The target is an antitoxin Xre/MbcA/ParS-like toxin-binding domain-containing protein from Pseudomonadota.

Target sequence: MLALQPVDTAVTAFRPDPITQDEAAAMFRAVLNLFGKWELTDEQAATLLDMPVRSYRRWKAEGPGRVSRDGRARLSNLMGIHKALRIIFSEATRGYAWIRPANDAFGGSSALDVMLGGELTDIMRVRRYLDAERGGW

Starting minibinder sequence: SMAEIRRAFGRFFASDEDMEEALALVQKKVDENGGTITKEEIIAILREWAKKQSPDVQEQVSDLVVYLK

Folding the sequences together gives this model.
Amino acid sequence: MLALQPVDTAVTAFRPDPITQDEAAAMFRAVLNLFGKWELTDEQAATLLDMPVRSYRRWKAEGPGRVSRDGRARLSNLMGIHKALRIIFSEATRGYAWIRPANDAFGGSSALDVMLGGELTDIMRVRRYLDAERGGW
Amino acid sequence: SMAEIRRAFGRFFASDEDMEEALALVQKKVDENGGTITKEEIIAILREWAKKQSPDVQEQVSDLVVYLK
């Protein structure tokens, strides 16, 4: 049996941190760009972030307020999807377009339709699928 | 810190090679400054470096700059 990597070189010092509130605000700004590339309506974007659409519009216009723990997880997963698509598709426009066609991996639903289910786990399902497609780590 | 900068860069670059190249320029500036760097300096480095890169990498840098501001 091969020994696992020594803990002191990687795992506990490298642990994935939850994003901080300052990072969450910065990530919200980056996710707005992604939502623009995906051509989402404000209602769709608000659904992905589990926000009232009025609050989403205010955050878009005036900057984000305090992002809940759930909101930070959503932002993190959306950015993970964004990066995974950049890795998988050599042309960015193909990555942005990928969320709309019907997809056998999702039983014929599009990835966008899956995410519009509105639960964090809906977004994580798409994220995990894409992470597997790019070869994981 | 460099760990925080690396985490931020890692969210946006598709290529580890591109990311490490950009981080090396940031580290060089940190060394020149005696251990510190400002957001404005990082952004300036990224923008200059991006001019020599592909359009996709330029878009990745543009998103990273939005994040850093």

Every structure and outcome here reflects how a prediction model sees the interface, and none is a laboratory measurement.

What happens when the starting binder takes the mutations D63A and Y67K? Predicted affinity is far lower, and the starting design remains the parent sequence. In the binder's fourth helix, D63 hydrogen-bonds to target H82 and forms a salt bridge with target R86, while Y67 rests against target A26 and M27. The candidate cannot be placed reliably, so its contacts are unknown. Alanine presumably gives up the polar bonds, and lysine seems a poor substitute for a ring on a nonpolar patch.

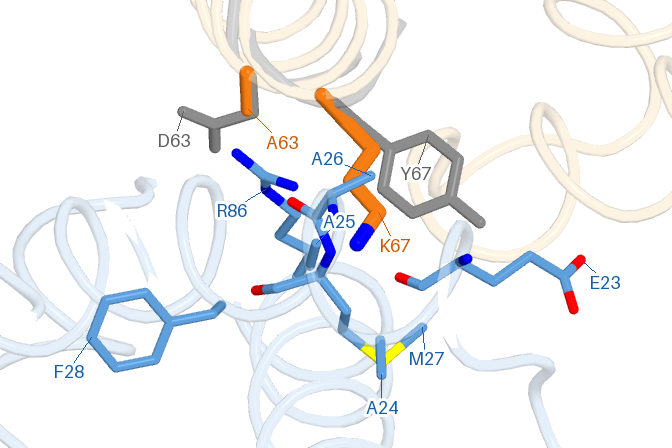
Y67K and D63A are laid onto the parent's pose, with old side chains gray, new ones orange and target residues, including A26, M27 and R86, blue. In every panel, a dashed line is a polar contact in that particular model; a bond that most other predictions lack is treated as absent in the text.

How does the binder fare with G10S and R11Y in its first helix? This candidate has higher predicted affinity and becomes the parent sequence. Serine keeps the backbone hydrogen bond that glycine makes to target K83. The visible change is at position 11, where arginine only grazes target M27, M79 and K83, but tyrosine settles against both methionines. Their flexible, sulfur-bearing side chains suit an aromatic ring, which may explain the gain, although serine could also help by steadying the helix.

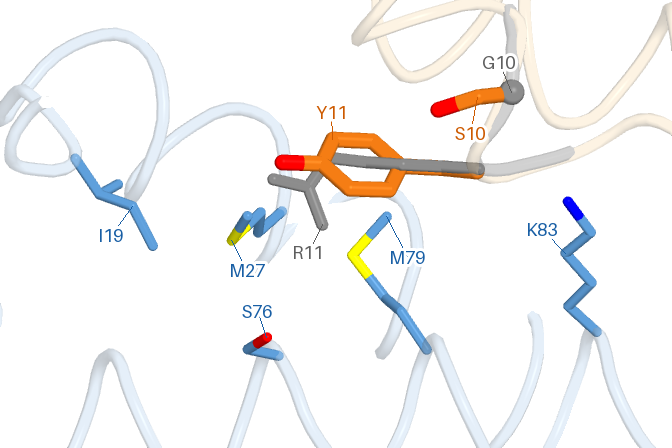
R11Y and G10S are shown with target M27, M79 and K83.

What do E59D and K69Q do? Predicted affinity is higher, and both mutations are carried forward. In the fourth helix, E59 pairs with target K37 and both touches and hydrogen-bonds to target Y96. The shorter D59 gives up that tyrosine and forms salt bridges with target K37 and R86, perhaps a better placement of its negative charge. The binder's terminal residue skims target R29 as either lysine or glutamine, and its share of the effect cannot be separated.

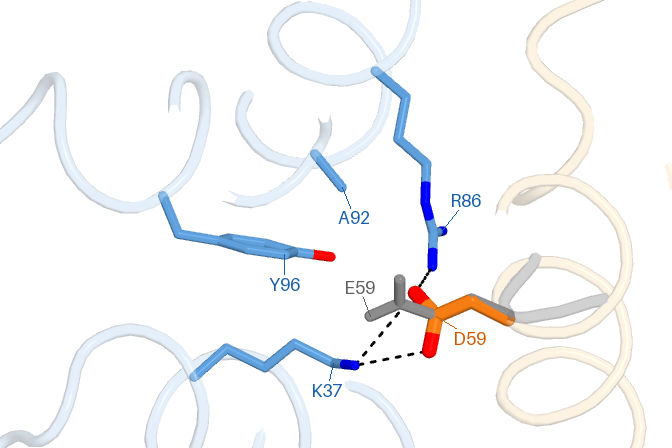
E59D appears among target K37, R86, A92 and Y96.

What follows from combining A3R, E4A and D56N? The result is higher predicted affinity, and all three join the parent sequence. In the first helix, position 3 goes from having no lasting contact to a salt bridge with target D17, while position 4 stays off the interface. The unchanged binder residue R7 also gains a hydrogen bond to the backbone of target D17. In the fourth helix, D56 only brushes target S90 and A92, whereas N56 hydrogen-bonds to the backbone of S90, plausibly because an amide can donate a bond that a carboxylate cannot. Either region could contribute.

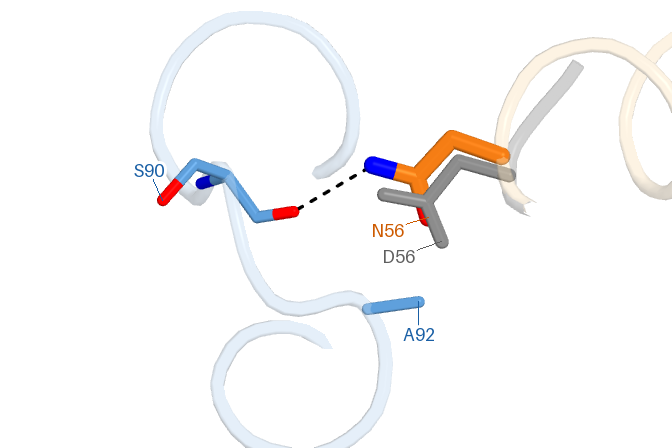
D56N is drawn beside target S90 and A92.

How do F12K and A14P affect the design? They leave predicted affinity much lower, so neither is kept. In the parent sequence, F12 of the first helix lies against target A30 and M79, and A14, in the following loop, meets target R86 and I87. No trustworthy arrangement emerges for the candidate. Lysine would bring a charge onto a nonpolar surface and proline could distort the loop, and either might account for the loss.

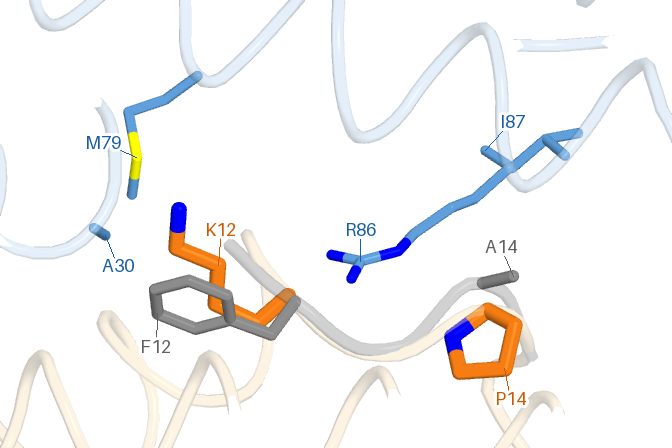
F12K and A14P are overlaid on the parent's pose near target A30, M79, R86 and I87.

What if the first helix carries R7S and Y11L? Predicted affinity is lower, and the parent sequence stands. R7 hydrogen-bonds to the backbone of target D17 and P18 and pairs with target E23, while the short serine holds no stable contact. The salt bridge from binder R3 to target D17 disappears too. Leucine at position 11 still reaches target M79 but loses M27. Both replacements seem too small to span what their predecessors cover.

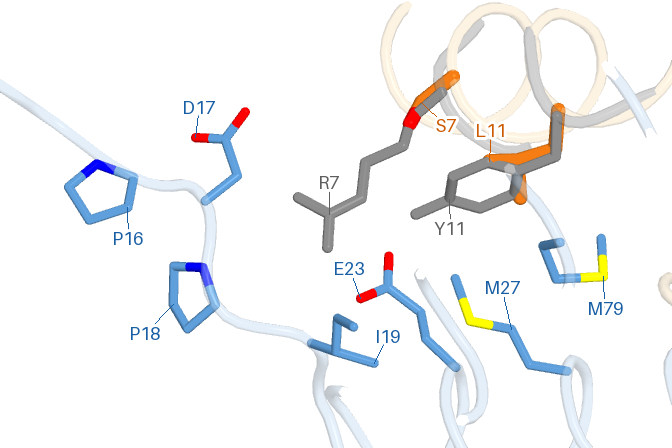
Y11L and R7S are shown with target D17, P18, E23, M27 and M79.

What comes of replacing adjacent phenylalanines through F12L and F13L? The candidate is set aside with far lower predicted affinity. L12 keeps the contact with target M79 but loses A30, suggesting that hydrophobicity without the ring's reach is insufficient. Loop position 13 hardly meets target K83 as either residue, so contacts reveal no cost there, though F13 might support the binder's own fold. Elsewhere, binder D59 loses its salt bridge to target K37 and bonds to target Y96.

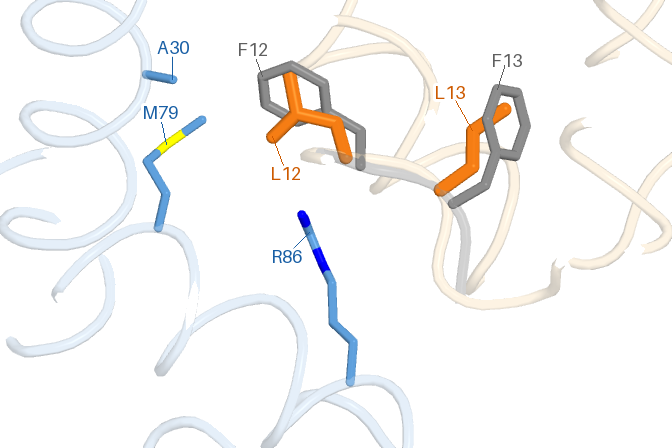
F12L and F13L appear with target A30, M79 and R86.

How does the fourth helix respond to N56L and L68P? Predicted affinity is much lower, and the mutations are dropped. Leucine has no polar side chain to reproduce the hydrogen bond from N56 to the backbone of target S90. L68 makes only glancing contact with target R29, but proline there could disturb the helix beside the binder's interface residues V66 and Y67. Both explanations are tentative, since the model finds no dependable placement for this candidate.

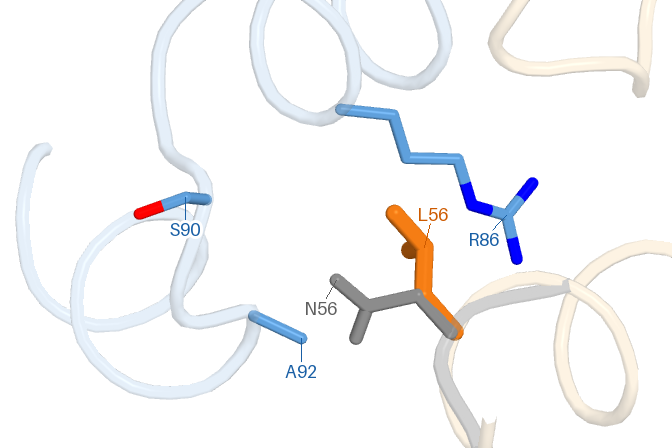
N56L is superimposed on the parent's pose beside target R86, S90 and A92.

Where do R3E, W49F and D59E take the design? To lower predicted affinity, leaving the parent sequence unchanged. Reversing the charge at position 3 removes the salt bridge to target D17, and binder R7 loses its bond to that residue's backbone. E59 keeps target K37 but trades R86 for Y96. Position 49, in the third helix, has no persistent target contact with either ring. The lost charge pairs offer a reasonable explanation, although an effect of W49F within the binder remains possible.

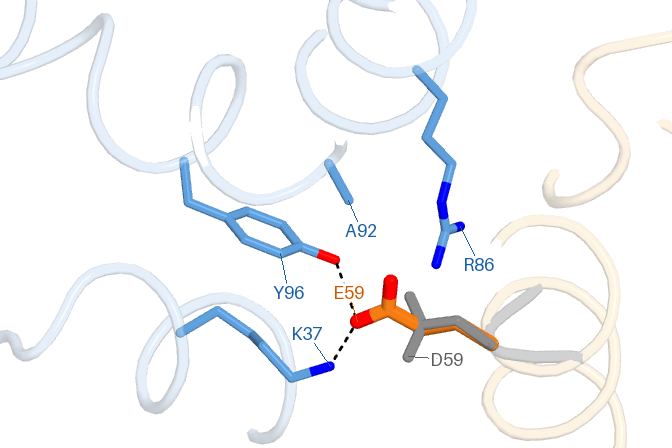
D59E is pictured with target K37, R86, A92 and Y96.

What is the effect of R7E together with F13L? Affinity is predicted to be far lower, and neither mutation is retained. R7 normally engages target E23 and the backbone of target D17 and P18, so glutamate would face an acidic region that probably repels it. F13 has only a marginal contact with target K83 to lose. With no reliable structure for the candidate, the two mutations' roles stay unresolved.

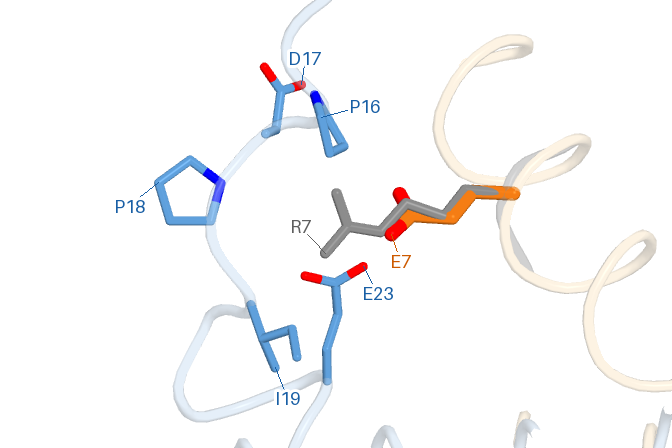
R7E is laid onto the parent's pose near target D17, P18 and E23.

What happens with S10Q, F12K and D59P at once? Much lower predicted affinity rules this candidate out. The binder adopts a different pose, in which Q10 lacks serine's backbone bond to target K83 and merely skirts target F89 and R94. K12 bonds to the backbone of target I88, in place of phenylalanine's packing on target A30 and M79. P59 holds no regular contact, forfeiting the salt bridges to target K37 and R86. Removing nonpolar and charged anchors together probably leaves too little to hold the original arrangement.

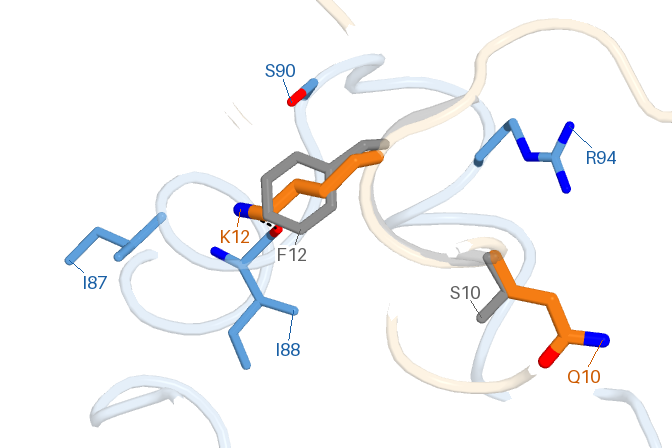
F12K and S10Q are shown near target I87, I88, S90 and R94, with the parent binder laid onto the candidate's pose.

How does a candidate with Y11R and F13L compare? Its predicted affinity is far lower, so the parent sequence stays. The contacts do not explain this well. R11 preserves tyrosine's packing against target M27 and M79 and adds a salt bridge to target E23, while position 13 still just grazes target K83. Every candidate containing F13L so far suffers a large loss, which suggests a structural role for F13, but the mutation is never made alone.

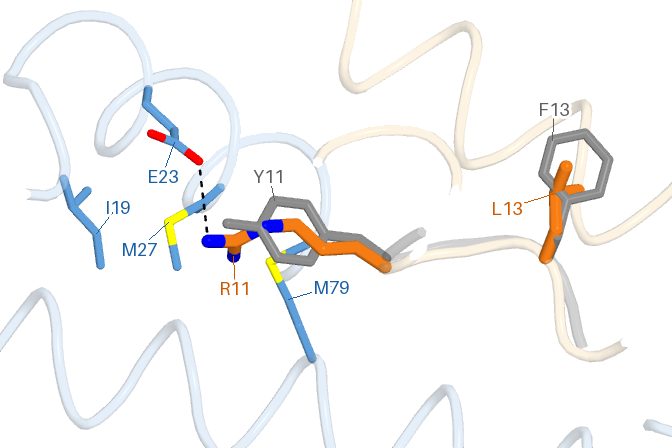
Y11R and F13L are drawn with target I19, E23, M27 and M79.

What do R7H and D63L bring? Predicted affinity is lower, and both are discarded. Histidine sustains none of arginine's bonds to target D17, P18 and E23, and binder R3 again loses its salt bridge. In the current parent sequence, D63 hydrogen-bonds to target N33 and pairs with target R86, whereas leucine nestles against target A30, N33 and H82. There is evidently room for a nonpolar side chain, but its packing seems not to repay the combined loss of polar bonds.

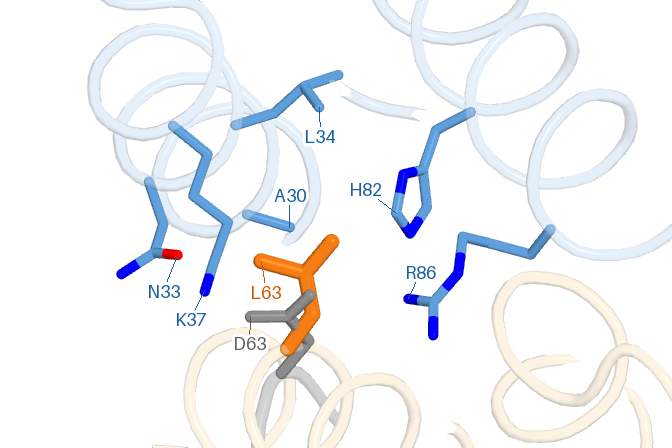
D63L appears among target A30, N33, H82 and R86.

What if Y11R and D59E restore two starting residues? The pair gives lower predicted affinity and is not adopted. R11 forms a salt bridge with target E23 and keeps M79, but here loses tyrosine's contact with target M27. E59 again exchanges target R86 for Y96 while holding K37. This agrees with the earlier gains when tyrosine and aspartate enter, without showing which matters more.

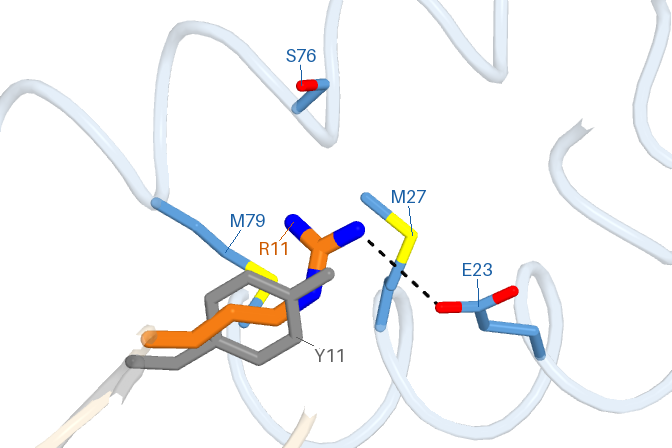
Y11R is shown beside target E23, M27, S76 and M79.

How do R3H and F12D play out? Predicted affinity is far lower, and the parent sequence is retained. H3 only brushes target D17, where arginine forms a salt bridge. D12 leaves target A30 and M79 to pair with target R86, and neighboring binder Y11 loses target M27. Along with the lysine and leucine candidates, this suggests that position 12 needs a large nonpolar surface that a new charge pair cannot replace.

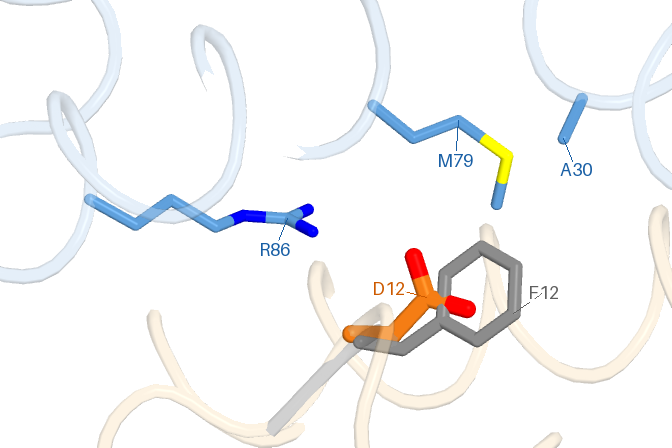
F12D is pictured with target A30, M79 and R86.

What results from pairing Y11R with Y67H? The candidate has much lower predicted affinity and is not kept. R11 pairs with target E23 and touches M27. H67 retains the packing on target A26 and M27 and the backbone bond to target R29, and adds a hydrogen bond to the backbone of A26. However, both parent tyrosines reach target M79 and neither replacement does. Uncovering that methionine may cost more than the new polar bonds return.

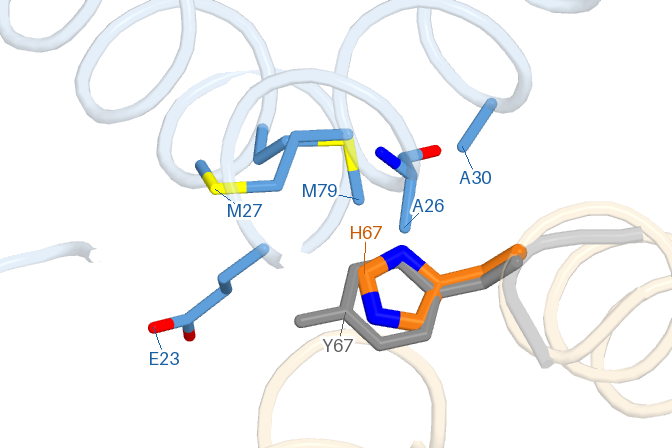
Y67H is drawn with target E23, A26, M27, A30 and M79.

The best design overall carries A3R, E4A, G10S, R11Y, D56N, E59D and K69Q. Its predicted affinity is far higher than the starting binder's, and its interface is modelled with confidence.

Final sequence: SMRAIRRAFSYFFASDEDMEEALALVQKKVDENGGTITKEEIIAILREWAKKQSPNVQDQVSDLVVYLQ

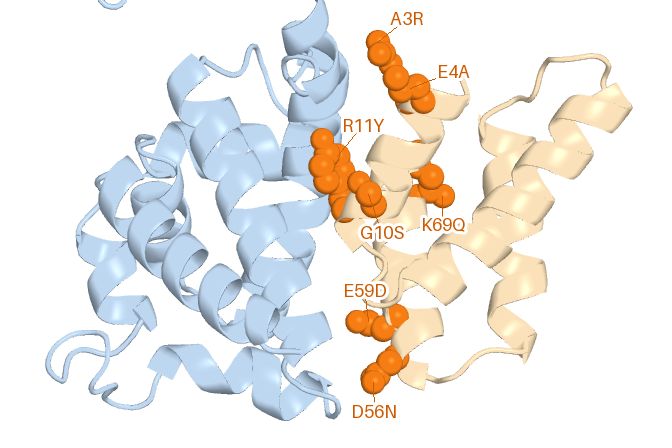
The whole final complex shows the target in pale blue and the binder in pale orange, with side chains that differ from the start as orange spheres.

Against this target, the predictions favor aromatic side chains at binder positions 11, 12 and 67, covering the nonpolar patch of target A26, M27, A30 and M79. Around that patch they favor complementary charges: arginines at binder positions 3 and 7 for target D17 and E23, and aspartates at 59 and 63 for the basic region of target K37 and R86. Binder N56 adds a hydrogen bond to the backbone of target S90. Binder A14 and Q60 lie against target R86, and the binder's backbone bonds to target K83 from position 10 and to target R29 from positions 66 and 67.

The predictions disfavor shrinking or charging the aromatic residues, shortening the arginines or reversing their charge, and removing the aspartates. Candidates that introduce proline or replace F13 also fare poorly, so a residue with little target contact is not necessarily free to change. Because every candidate combines mutations, these preferences are inferences from recurring patterns.